Biochemist: The target is glutaredoxin from a Saprospiraceae bacterium, possibly one domain of it: MKTNPREILLYYNEDSSSDRKTLAMAQSISRHIKSYDFKRSSNSPTGWQFILNNLNIHPKLLFNKAHPEYQKNIRGKEFGTEDWINILSNNPHLMKAPIAIKGNQVVLVGTPTDIYRLL

The starting minibinder is: SRAAELRELLALLVELRKAVSRSEEKRAAAQRELRRFLSRHPDSAFAAAVEALLDLLDRGQIRPFRIIIDAVLRNWFDILEDDEEERRRARD

Where do they meet?

Structural biologist: The binder's third and fourth helices cover a mostly helical site. The target offers hydrophobic Ala24, Met25, Ile29, Ile115, Tyr116 and Leu119, polar Gln27, Ser28, Ser30 and Thr113, and positively charged Lys21 and Arg31. Structures and outcomes alike are computed predictions about this interface, not measurements.

Biochemist: What happens on changing the binder's alanine 49 to glutamate?

Structural biologist: Ala49, in helix 3, grazes target Met25 and Ser28. Predicted affinity falls sharply, and no reliable complex emerges. A long, charged side chain probably cannot fit so close to the target.

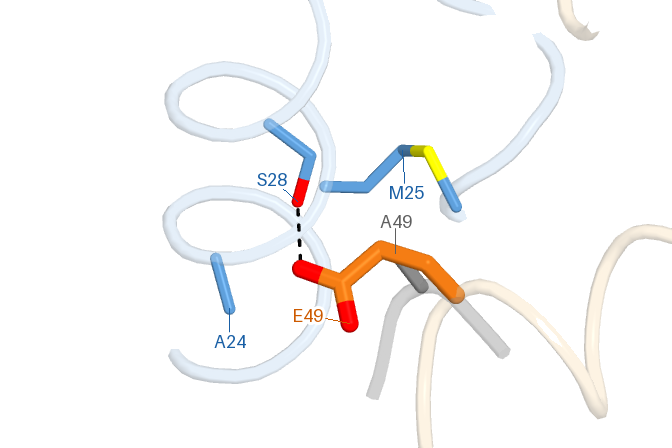
Alanine 49 to glutamate near target Ala24, Met25 and Ser28, with the old side chain gray, the new one orange and target residues blue. The close-ups each come from a single predicted structure, whose polar contacts are dashed; only those that persist from model to model count as bonds in the text.

Biochemist: And leucine 56 to isoleucine, isoleucine 68 to tyrosine and isoleucine 79 to leucine?

Structural biologist: Leu56, in helix 3, rests on target Thr113. In helix 4, Ile68 meets target Met25, Thr113 and Tyr116, and Ile79 meets Arg31. The variant ranks far lower, with no dependable placement. Tyrosine may crowd the interface, but its effect isn't isolated.

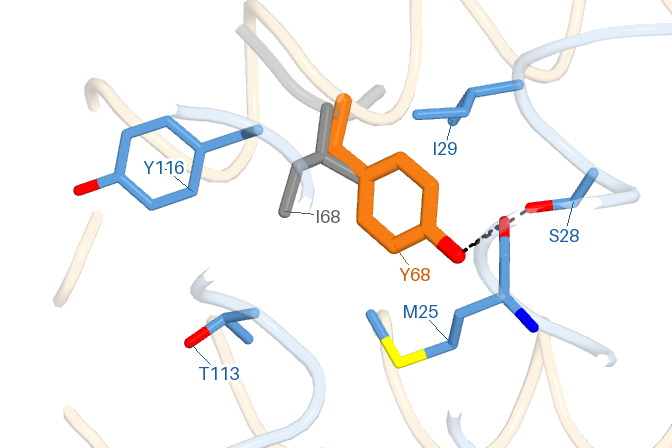
Isoleucine 68 to tyrosine among target Met25, Ile29, Thr113 and Tyr116.

Biochemist: What about leucine 9 to alanine?

Structural biologist: Leu9, in helix 1, has no consistent target contact. Predicted affinity rises, so this becomes the parent, the design that further replacements build on. Ala9 also stays off the target, but binder Ala48 now packs against target Ala24, and Ala49 against Met25. Perhaps the smaller side chain lets the helices settle differently.

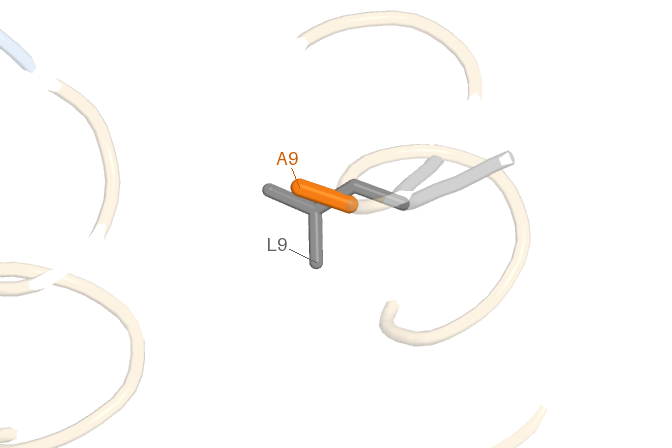
Leucine 9 to alanine, with no target residue close enough to draw.

Biochemist: Alanine 48 to glycine, proline 64 to leucine and isoleucine 79 to glutamate?

Structural biologist: Ala48, in helix 3, touches target Ala24, while Pro64 and Ile79, in helix 4, touch Tyr116 and Arg31. This is a much poorer predicted binder, with no credible arrangement on the target. Disturbed packing on both helices could outweigh any attraction between glutamate and arginine.

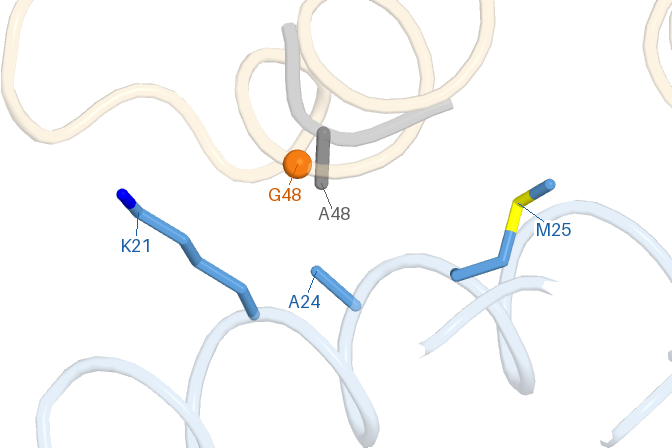
Alanine 48 to glycine beside target Lys21, Ala24 and Met25.

Biochemist: How about alanine 52 to glycine, leucine 54 to isoleucine and isoleucine 79 to methionine?

Structural biologist: In helix 3, Ala52 brushes target Met25 and Thr113, and Leu54 has no steady partner there. Ile79 lies against target Arg31. The variant ranks higher, and all three replacements join Ala9 in the parent. Their contacts are essentially unchanged and don't explain the gain. Flexible methionine might follow arginine's side chain better, but no single replacement can take the credit.

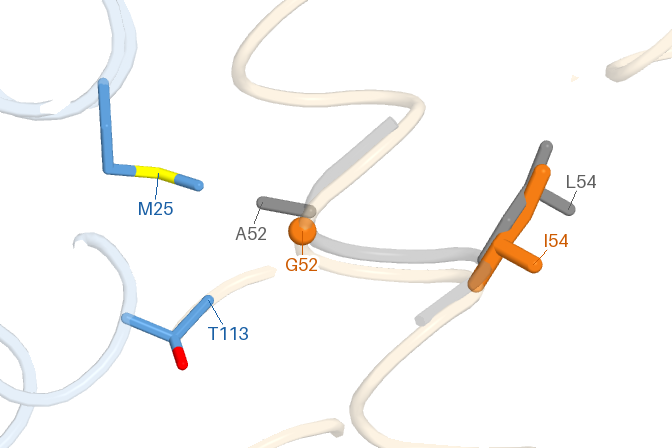
Alanine 52 to glycine and leucine 54 to isoleucine, with target Met25 and Thr113.

Biochemist: What does serine 44 to proline do?

Structural biologist: Ser44 sits in a loop, without lasting target contact. Predicted affinity is about level, so the parent stays. Pro44 grazes target Ala24, and the backbone of binder Ala45 gains a hydrogen bond to Ser28, but the parent's salt bridge from Glu51 to target Lys21 disappears. These shifts may cancel, or each may matter little.

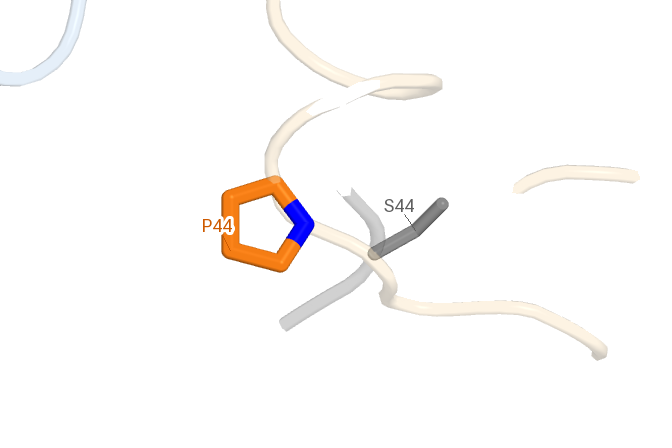
Serine 44 to proline, with no target residue near enough to show.

Biochemist: And alanine 49 to threonine, proline 64 to aspartate and aspartate 78 to glutamine?

Structural biologist: Ala49 sits against target Met25 and Pro64 against Tyr116, while Asp78, in helix 4, skims Arg31. The variant is predicted to bind far worse. Thr49 hydrogen-bonds to target Ser28 and Gln78 leans on Arg31, but Asp64 leaves Tyr116. Binder Ala48 and Ile67 also lose their packing with target Ala24 and Leu119. The new contacts apparently cannot repay the lost hydrophobic fit.

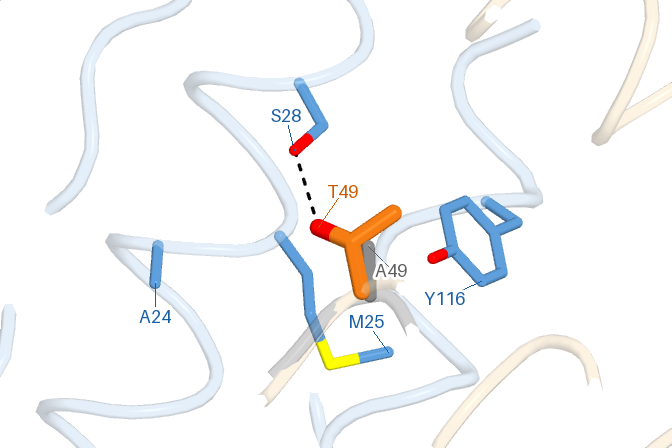
Alanine 49 to threonine near target Ala24, Met25, Ser28 and Tyr116.

Biochemist: What about alanine 48 to glycine alone?

Structural biologist: In this parent, Ala48 nestles against target Lys21 and Ala24. Predicted affinity falls. Gly48 only brushes target Ala24 and Met25, and binder Glu51 loses its salt bridge. Alanine's methyl group probably both fills space and steadies the helix.

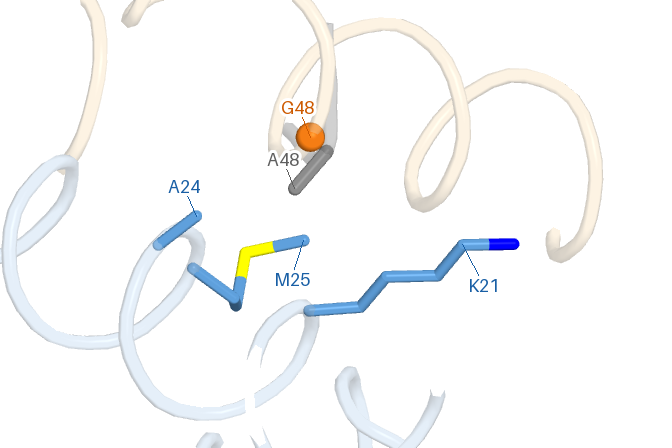
Alanine 48 to glycine facing target Lys21, Ala24 and Met25.

Biochemist: Suppose alanine 48 to glycine comes with valine 14 to serine and isoleucine 68 to threonine?

Structural biologist: Ala48 has those same partners, Val14 has no stable target contact, and Ile68 now rests mainly on target Tyr116. This ranks much lower. Ser14 stays out of contact, Gly48 skims target Met25, and Thr68 only grazes Met25, Ile29 and Tyr116. Although binder Ala71 gains target Leu119, the thinner packing is the likely cost.

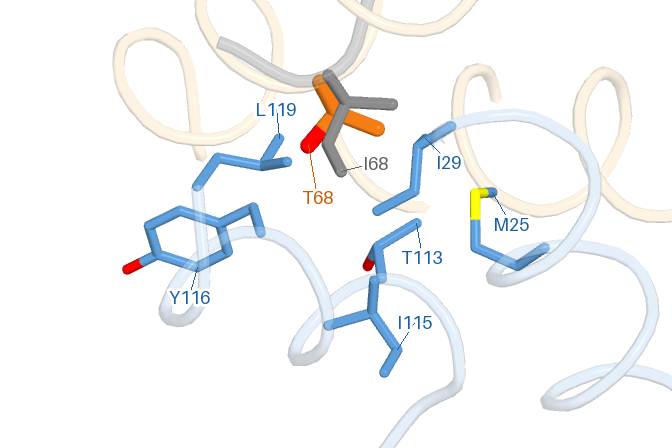
Isoleucine 68 to threonine among target Met25, Ile29, Tyr116 and Leu119.

Biochemist: Alanine 45 to asparagine, glycine 52 to lysine and isoleucine 68 to tryptophan?

Structural biologist: Loop residue Ala45 lightly touches target Ala24 and Ser28, Gly52 brushes Met25 and Thr113, and Ile68 meets Tyr116. Predicted affinity drops steeply, and the binder's placement becomes uncertain. Lysine and tryptophan may be too bulky for such closely facing surfaces.

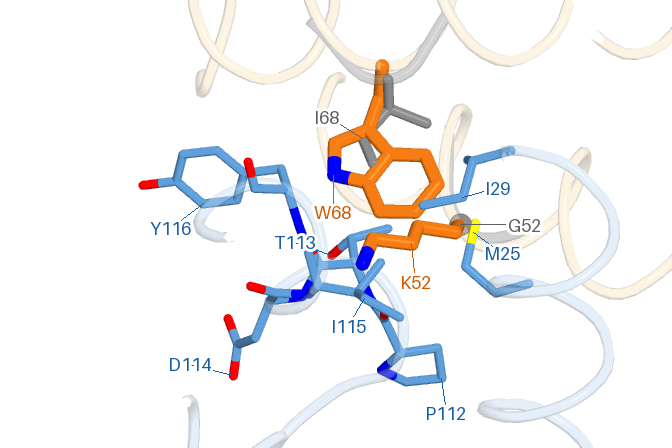
Isoleucine 68 to tryptophan and glycine 52 to lysine, overlaid on the parent's pose near target Met25, Ile29, Thr113 and Tyr116.

Biochemist: What of glutamate 51 to isoleucine, leucine 56 to serine and valine 72 to glutamine?

Structural biologist: In helix 3, Glu51 pairs with target Lys21 and Leu56 covers Thr113. Val72, in helix 4, sits on target Ser28. The result is a far poorer predicted binder, lacking a trustworthy pose. Making two hydrophobic contacts polar plausibly hurts, though the charge pair is removed at the same time.

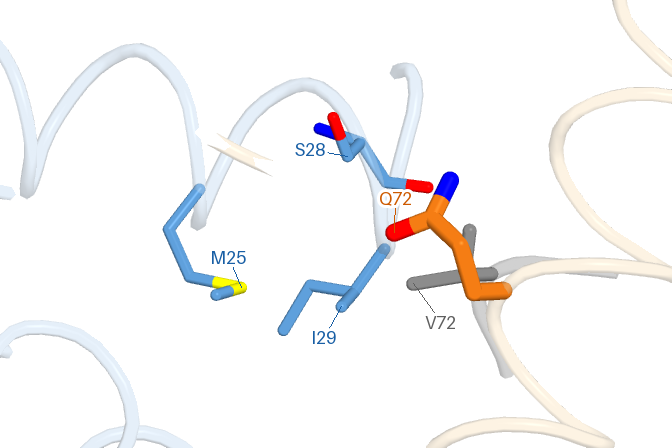
Valine 72 to glutamine, overlaid on the parent's pose beside target Met25, Ser28 and Ile29.

Biochemist: And just glutamate 51 to aspartate?

Structural biologist: That shortens the side chain reaching target Lys21. The rank hardly moves, and the parent is kept. Asp51 makes no steady target contact, suggesting the salt bridge contributes little, as is common when water competes for charged groups.

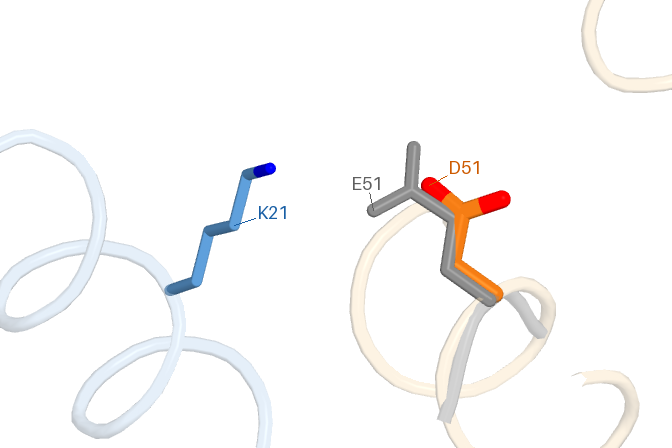
Glutamate 51 to aspartate opposite target Lys21.

Biochemist: How does isoleucine 68 to threonine fare by itself?

Structural biologist: Ile68 lies against target Tyr116, alongside binder Pro64 and Ile67. The variant is predicted to bind much worse. Thr68 still meets Tyr116 and, like binder Ala71, gains target Leu119, but Pro64 and Ile67 both lose the tyrosine. Isoleucine's larger, nonpolar side chain seems to hold that cluster together.

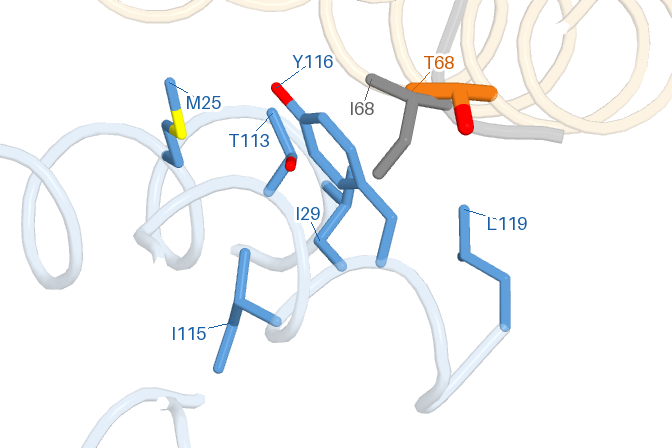
Isoleucine 68 to threonine, with target Met25, Ile29, Tyr116 and Leu119.

Biochemist: Alanine 48 to tyrosine, glycine 52 to valine and isoleucine 67 to serine?

Structural biologist: Ala48 contacts target Lys21 and Ala24, Gly52 skims Met25 and Thr113, and Ile67, in helix 4, spans Tyr116 and Leu119. This ranks far below the parent, with no convincing complex. Added bulk may push helix 3 away while serine strips hydrophobic surface from helix 4.

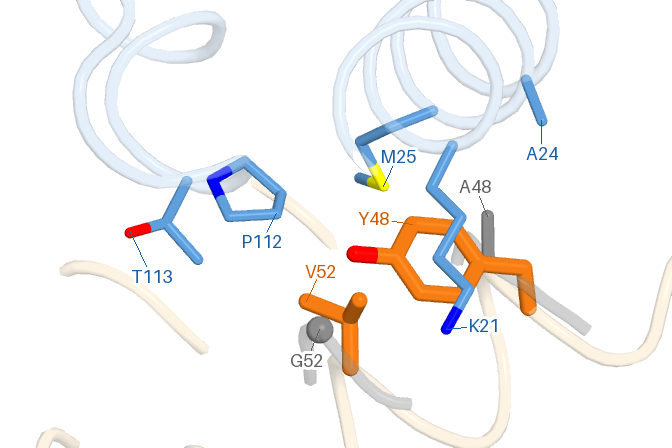
Alanine 48 to tyrosine and glycine 52 to valine near target Lys21, Ala24, Met25 and Thr113.

Biochemist: What about proline 64 to leucine on its own?

Structural biologist: Pro64 rests against target Tyr116. Predicted affinity falls a long way, and no reliable pose remains. Hydrophobicity alone seems insufficient: proline's compact ring may suit the aromatic side chain, or its rigid backbone may position helix 4.

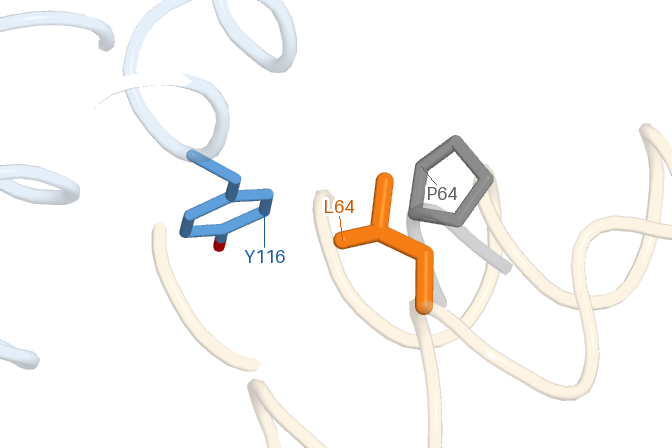
Proline 64 to leucine beside target Tyr116.

Biochemist: And aspartate 43 to asparagine?

Structural biologist: Asp43 is a loop residue with no regular target partner. The variant ranks about the same and isn't carried forward. Asn43 finds no partner either, so this charge probably matters little to the interface.

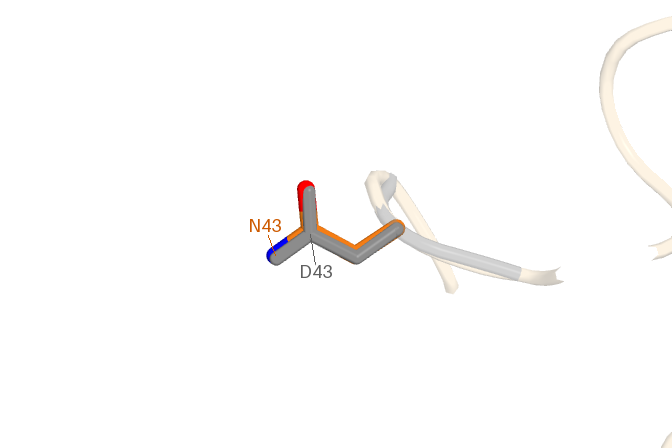
Aspartate 43 to asparagine, with no target residue within drawing range.

Biochemist: What about isoleucine 67 to tryptophan, valine 72 to glutamine and aspartate 82 to leucine?

Structural biologist: Along helix 4, Ile67 touches target Tyr116 and Leu119, Val72 touches Ser28, and Asp82 forms a salt bridge with Arg31. This is a much poorer predicted binder. Gln72 hydrogen-bonds to target Ser28 and Tyr116, but Trp67 only grazes Leu119, and Leu82 scarcely reaches Arg31. Binder Leu56, Arg59 and Ile68 gain contacts, while Ala48 loses target Ala24 and Pro64 loses Tyr116. The interface appears to shift into a less complementary fit.

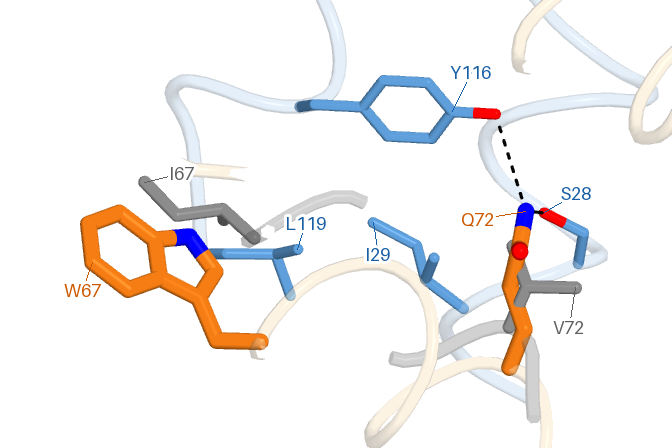
Valine 72 to glutamine and isoleucine 67 to tryptophan, with target Ser28, Ile29, Tyr116 and Leu119.

Biochemist: Which design ranks highest overall?

Structural biologist: The parent carrying leucine 9 to alanine, alanine 52 to glycine, leucine 54 to isoleucine and isoleucine 79 to methionine. It ranks far above the start, with a confidently predicted interface: SRAAELREALALLVELRKAVSRSEEKRAAAQRELRRFLSRHPDSAFAAAVEGLIDLLDRGQIRPFRIIIDAVLRNWFDMLEDDEEERRRARD

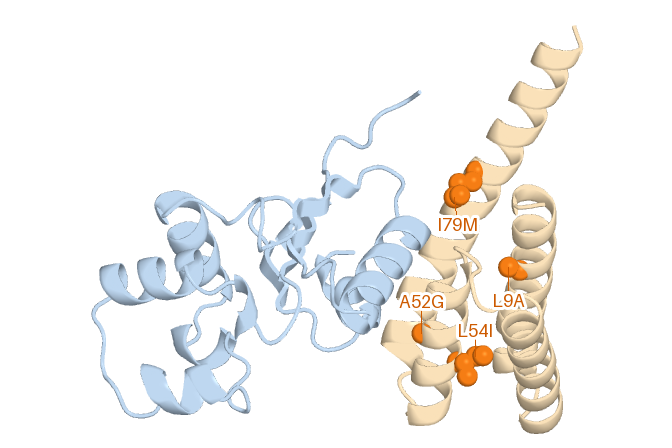
The whole final complex, with the target pale blue, the binder pale orange and side chains that differ from the start as orange spheres.

Biochemist: So what does this target want from a binder?

Structural biologist: The predictions favor a snug nonpolar cluster around target Tyr116 and Leu119, made of binder Pro64, Ile67 and Ile68. Single replacements support Pro64 and Ile68 most clearly. Facing target Ala24 and Met25, they favor small residues: alanine at binder positions 48 and 49 and, less certainly, glycine at 52.

The best design also sets Leu56 on target Thr113, Ala71 on Ile29, and Val72 and Trp76 on Ser28. Its Asn75 hydrogen-bonds to the target backbone at Gln27 and Ser28, while Met79 and Asp82 engage target Arg31. None of these positions is tested alone. Binder Glu51's salt bridge looks dispensable, whereas a change away from the interface, such as Ala9, can help.

The predictions argue against bulk or charge at the small helix 3 positions, glycine at 48, replacing Pro64 or Ile68, and trading hydrophobic packing for extra hydrogen bonds.